Antibody substitutions at the interface with a bacterial DUF4258 protein

The target is a bacterial DUF4258 domain-containing protein, with the sequence: MAEVLPLNPSPEDMARHVNRLAEDSKNVVITHHARDRMGERRITSRHLMTCLRKGRVIEGPYKAVNGDWRCTMVRAVSGMDITAAIAVNFEDDLIVVTVF

The starting antibody Fv, numbered sequentially along each chain (H: marks heavy, L: light, and target residues have no prefix), is: VH: QVQLPESGPRLVKPSETLSLTCSVSGESISDPFASWTWIRQHPGKGLEWIGNIYHVGLTYYSPSLKTRLTISIDTSKNQFYLRLNSATAADTAVYYCARRLNGYAGRKGDIDGIDVWGQGTTVTVSS VL: DIVMTQSPLSLPVTPGEPASISCRSSQSLLDSNGNNFLDWYLQKPGQSPQLLIYLASNRASGVPDRFSGSGSGTYFTLKISRVEAEDVGVYYCMQSLELPYTFGQGTKVEIK

All structures and binding effects described here, however plausible, are computed rather than measured.

(1) The first variant carries H:Tyr104→Phe in CDR-H3. In the starting design, which serves as the parent, this tyrosine hydrogen-bonds to Asp68 and packs against Ala87, Ile95 and Val97. Predicted affinity falls, and the parent is kept. The variant cannot be placed reliably on the target, but since only a hydroxyl is removed, that group probably helps to anchor the loop.

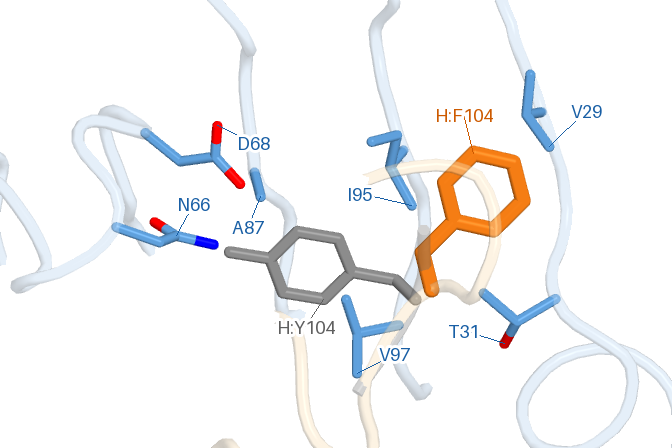
H:Tyr104→Phe near Asp68, Ala87, Ile95 and Val97, with the old side chain in gray, the new one in orange and target residues in blue. Here and below, any dashes link polar atoms that lie close in one sampled model; a bond that most other predictions lack is treated as absent in the text.

(2) In CDR-L1, L:Asp31→Leu replaces an aspartate that rests against His32, on a helix of the target. Computed binding goes down sharply, and the substitution is dropped. No dependable binding geometry emerges. A small, polar carboxylate may suit the neighbouring histidine much better than a branched hydrocarbon does.

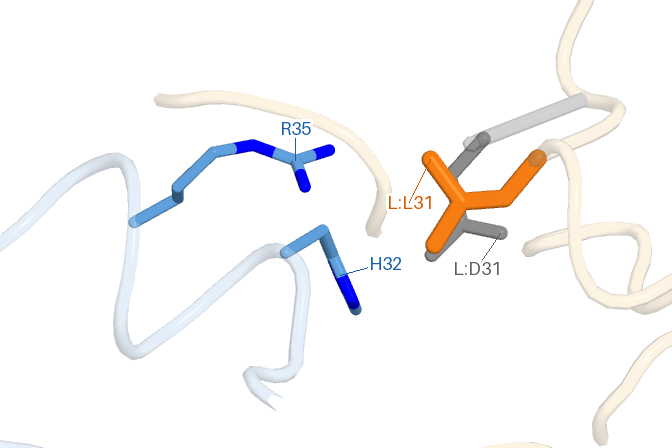
L:Asp31→Leu with His32 and Arg35.

(3) H:Tyr104→Lys exchanges the tyrosine that links Asp68 to the hydrophobic strand residues for a flexible cation. The result is a large fall in predicted affinity, so the tyrosine stays. The variant's placement is uncertain. Lysine could in principle pair with Asp68, but it fares worse than phenylalanine, suggesting that the ring matters as well as the hydroxyl.

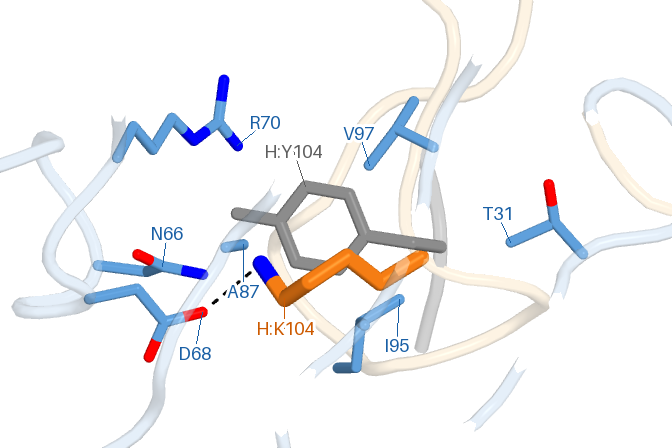
H:Tyr104→Lys with Asp68, Arg70, Ile95 and Val97.

(4) H:Phe33→Val shrinks a CDR-H1 residue that lies against Arg70, Ala85, Ile86 and Val97 on the target's strands. Computed binding goes down steeply, and the parent is unchanged. The modelled complex is too uncertain to interpret, although valine is presumably too short to cover the surface that the ring spans.

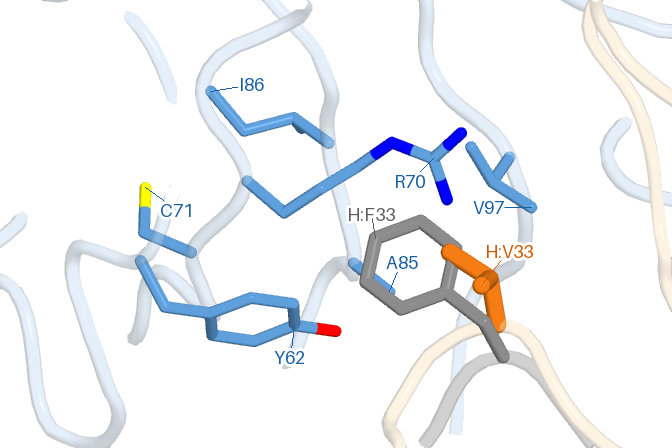
H:Phe33→Val with Arg70, Ala85, Ile86 and Val97.

(5) L:Asn33→Thr alters the CDR-L1 asparagine that hydrogen-bonds to the backbone of Ile30. Predicted affinity falls, and asparagine is retained. New contacts cannot be assigned with confidence. Threonine can also form hydrogen bonds, but its shorter, branched side chain may not reach the same backbone group.

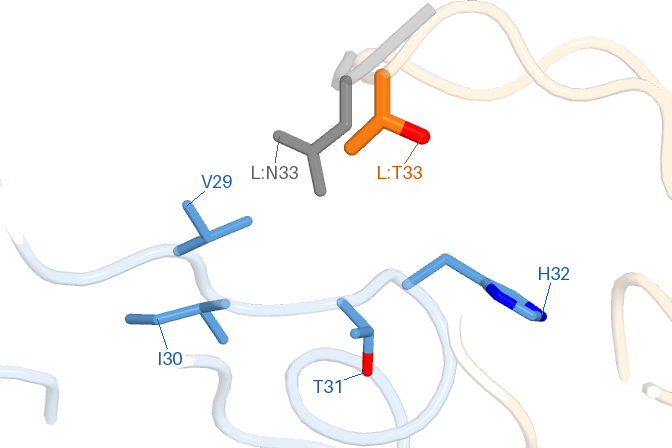
L:Asn33→Thr with Val29, Ile30, Thr31 and His32.

(6) The adjacent substitution L:Ser32→Glu replaces a serine that only grazes Arg35. Computed binding goes up, and this variant becomes the parent. The glutamate forms a salt bridge with Arg35 and both hydrogen-bonds to and packs against His32. Its length and negative charge appear to engage a part of the helix that serine leaves almost unused.

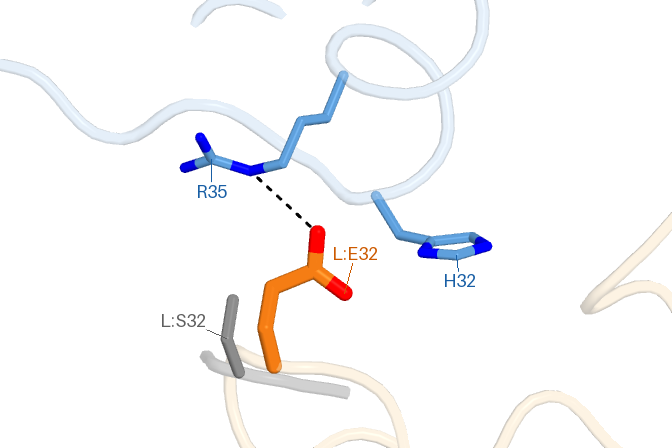
L:Ser32→Glu with His32 and Arg35.

(7) H:Asn102→Gln adds one methylene to a CDR-H3 residue in contact with His33. Predicted affinity is essentially unchanged, and the substitution is not adopted. Glutamine keeps the His33 contact and also reaches Val97, but extending the same amide seems to offer little.

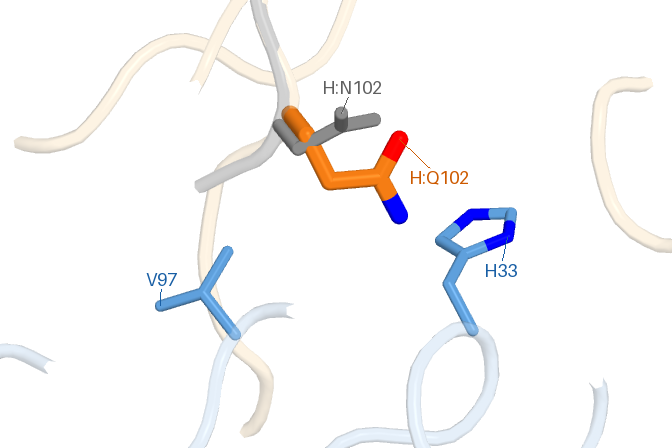
H:Asn102→Gln with His33 and Val97.

(8) H:Phe33→Trp enlarges the ring that covers Arg70, Ala85, Ile86 and Val97. With it, computed binding goes down, so phenylalanine remains. Tryptophan touches the same residues, and H:Leu58 gains a contact with Arg41, so the contacts do not explain the loss. Taken with the valine result, it suggests a site sized for a single ring.

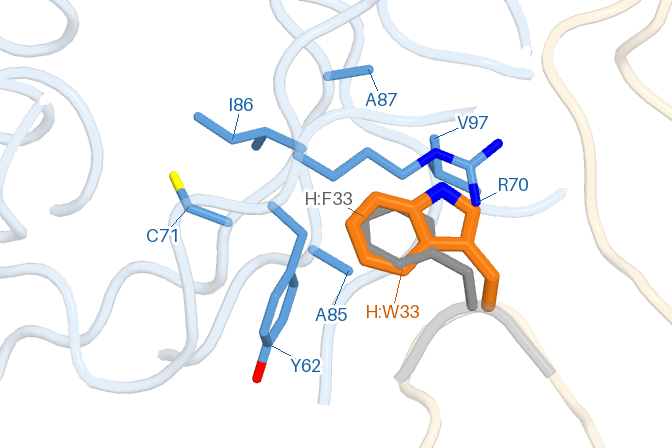
H:Phe33→Trp with Arg70, Ala85, Ile86 and Val97.

(9) H:Asn102→Ala reduces the side chain beside His33 to a methyl group. Predicted affinity falls, and the variant is set aside. Alanine loses His33 and merely brushes Val97. The position probably needs enough bulk to reach the histidine, which both asparagine and glutamine supply.

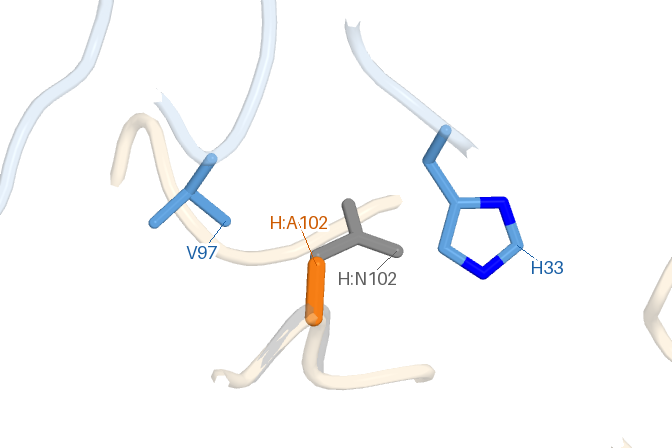
H:Asn102→Ala with His33 and Val97.

(10) L:Asp31→Leu is now made in the parent containing L:Glu32, again replacing the aspartate that lies against His32. Computed binding goes down by a wide margin, and the aspartate is kept. As before, no reliable arrangement is found. The neighbouring glutamate apparently cannot make up for the missing aspartate, or for a hydrophobic group in its place.

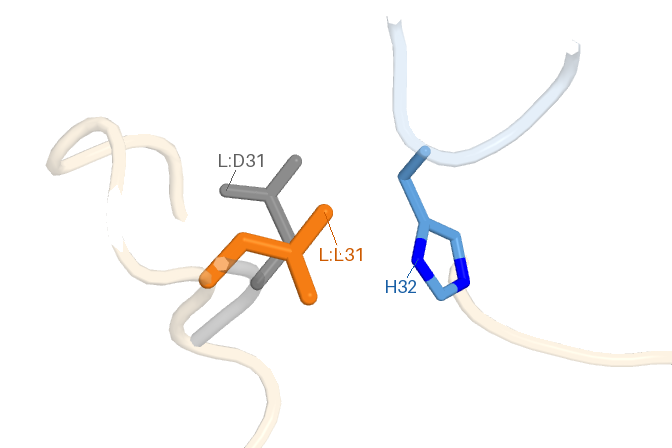
L:Asp31→Leu with His32, the variant superimposed on the parent's pose.

(11) H:Asn102→Tyr puts an aromatic ring where the amide meets His33. Predicted affinity rises, and the substitution is carried forward. The tyrosine packs against His33, as H:Tyr54 now also does, while H:Tyr60 loses its packing on Arg37. A broad ring plausibly covers the histidine better than either amide, in keeping with the loss seen for alanine.

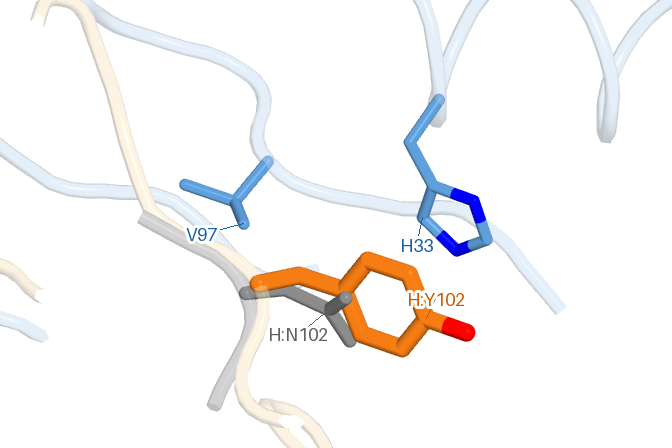
H:Asn102→Tyr with His33 and Val97.

(12) In CDR-H2, H:His55→Phe exchanges the ring that sits against Phe100 for a nonpolar one. Computed binding holds steady, and histidine stays. Phenylalanine preserves the contact, while H:Tyr54 and H:Tyr60 gain packing on Arg37 and H:Leu58 on Arg41. These additions bring no evident benefit, and either ring seems adequate beside Phe100.

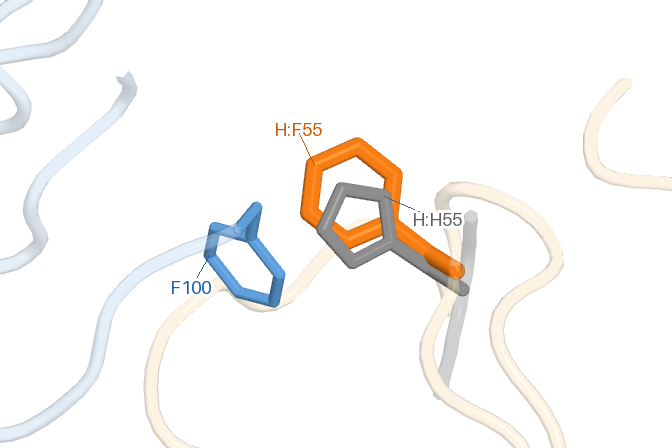
H:His55→Phe with Phe100.

(13) H:Leu58→Asp places a carboxylate where a CDR-H2 leucine leans on Arg37. Computed binding goes up, making this variant the new parent. The aspartate forms salt bridges with both Arg37 and Arg41, and H:Tyr54 gains packing on Arg37. The arginines lie one helical turn apart, so a single acid can pair with both, which probably accounts for the gain.

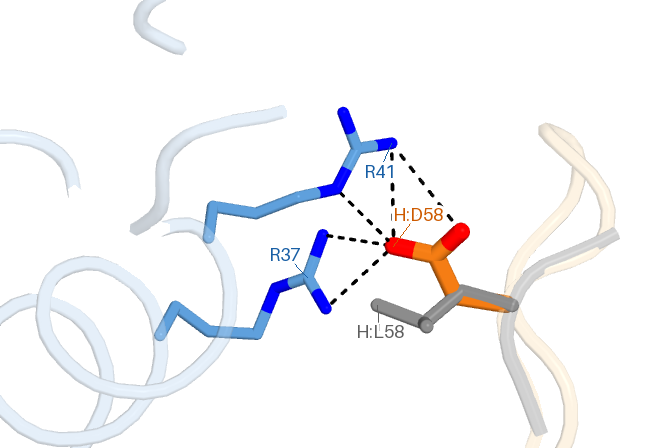
H:Leu58→Asp with Arg37 and Arg41.

(14) H:Tyr60→Arg replaces a CDR-H2 tyrosine that hydrogen-bonds to Arg37 and packs against Glu40. Predicted affinity stays about level, and the parent is retained. The arginine keeps the packing and forms a salt bridge with Glu40, but the hydrogen bond to Arg37 is lost, as is that between H:Tyr54 and His33. The gains and losses may simply cancel.

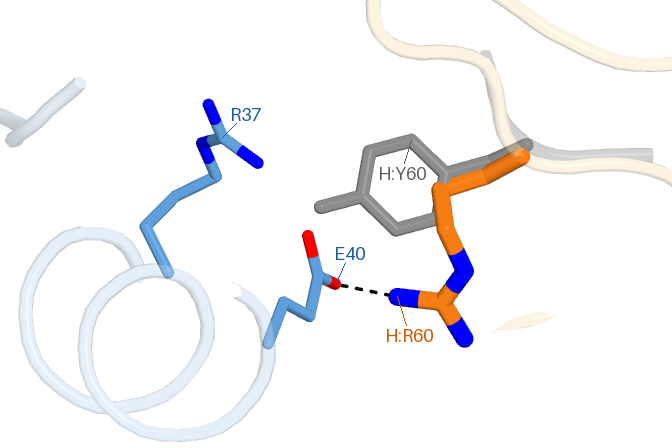
H:Tyr60→Arg with Arg37 and Glu40.

(15) H:Gly109→Asp adds a side chain at a CDR-H3 position that scarcely meets Asn66, in a target loop. There is no appreciable change in computed binding, so glycine is kept. The aspartate only skims Val65 and Asn66, although H:Arg107 gains a contact with Phe90. Unlike the acids introduced beside the helix, this one finds no charged partner, a likely reason for its lack of effect.

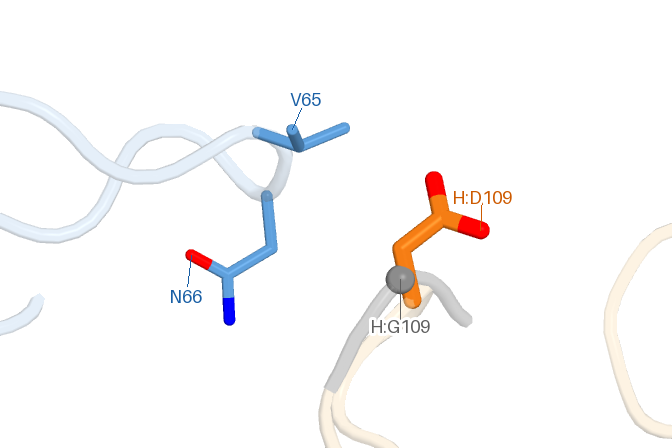
H:Gly109→Asp with Val65 and Asn66.

(16) H:Asp58→Gln substitutes a neutral amide for the acid paired with Arg37 and Arg41. Predicted affinity falls, and aspartate remains. A hydrogen bond to Arg37 replaces the two salt bridges, and H:Tyr54 loses its hydrogen bond to His33. Since both leucine and glutamine fare worse than aspartate, charge seems to matter more here than polarity alone.

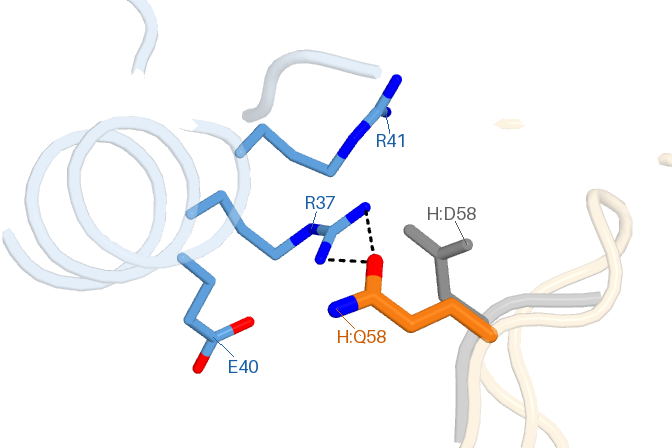
H:Asp58→Gln with Arg37, Glu40 and Arg41.

(17) H:Arg107→His changes the CDR-H3 arginine that forms a salt bridge with Asp68. Computed binding is much the same, and the substitution is not taken forward. Histidine hydrogen-bonds to Asp68 and packs against it, Asn89 and Ile95. These contacts appear to compensate for the lost ion pair.

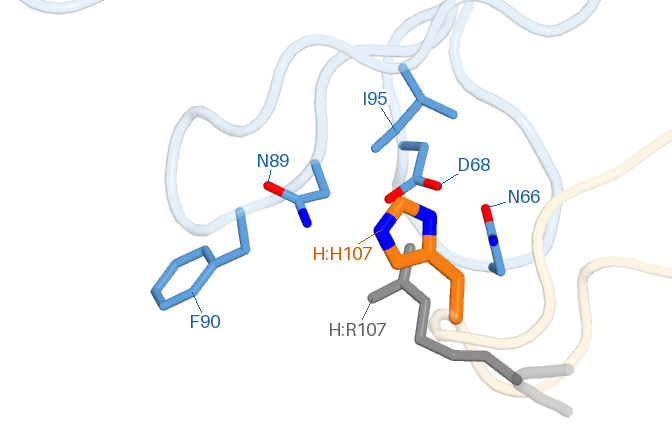
H:Arg107→His with Asp68, Asn89 and Ile95.

The best design overall is variant 13, which carries L:Ser32→Glu/H:Asn102→Tyr/H:Leu58→Asp. Its predicted affinity is far above that of the starting design, and its interface is modelled with confidence.

Its sequence is: VH: QVQLPESGPRLVKPSETLSLTCSVSGESISDPFASWTWIRQHPGKGLEWIGNIYHVGDTYYSPSLKTRLTISIDTSKNQFYLRLNSATAADTAVYYCARRLYGYAGRKGDIDGIDVWGQGTTVTVSS VL: DIVMTQSPLSLPVTPGEPASISCRSSQSLLDENGNNFLDWYLQKPGQSPQLLIYLASNRASGVPDRFSGSGSGTYFTLKISRVEAEDVGVYYCMQSLELPYTFGQGTKVEIK

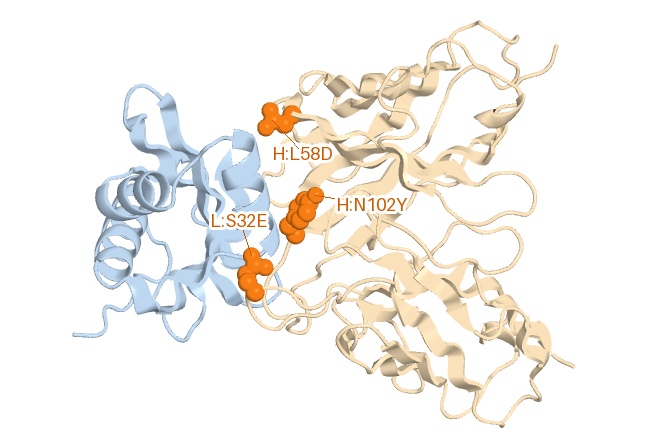
The whole final complex, with the target in pale blue, the binder in pale orange and the side chains that differ from the start as orange spheres.

Along the target's helix, the predictions favor acids that can reach its arginines: glutamate at L:32 for Arg35, and aspartate at H:58 for Arg37 and Arg41. They also favor tyrosine at H:102, which flanks His33 together with H:Tyr54. Around His32, L:Asp31 is worth preserving, as is L:Asn33 for its bond to the Ile30 backbone. L:Phe37 and L:Leu97 also contact His32 but are untested.

On the strands, the predictions favor particular aromatic residues, namely phenylalanine at H:33 and tyrosine at H:104. In the final model the latter packs against Val29, Thr31 and Ile95 without its initial bond to Asp68, so the role of its hydroxyl remains uncertain. H:Arg107 and H:Asp110 form salt bridges with Asp68 and Arg70, respectively, while H:Pro32, H:Tyr54, H:His55 and H:Val56 surround Phe100. Positions H:55, H:60, H:107 and H:109 each tolerate the one alternative tried, without benefit.

The changes to avoid, on these predictions, are leucine at L:31, threonine at L:33, a smaller or larger side chain at H:33, loss of the ring or hydroxyl at H:104, truncation at H:102, and a neutral residue at H:58.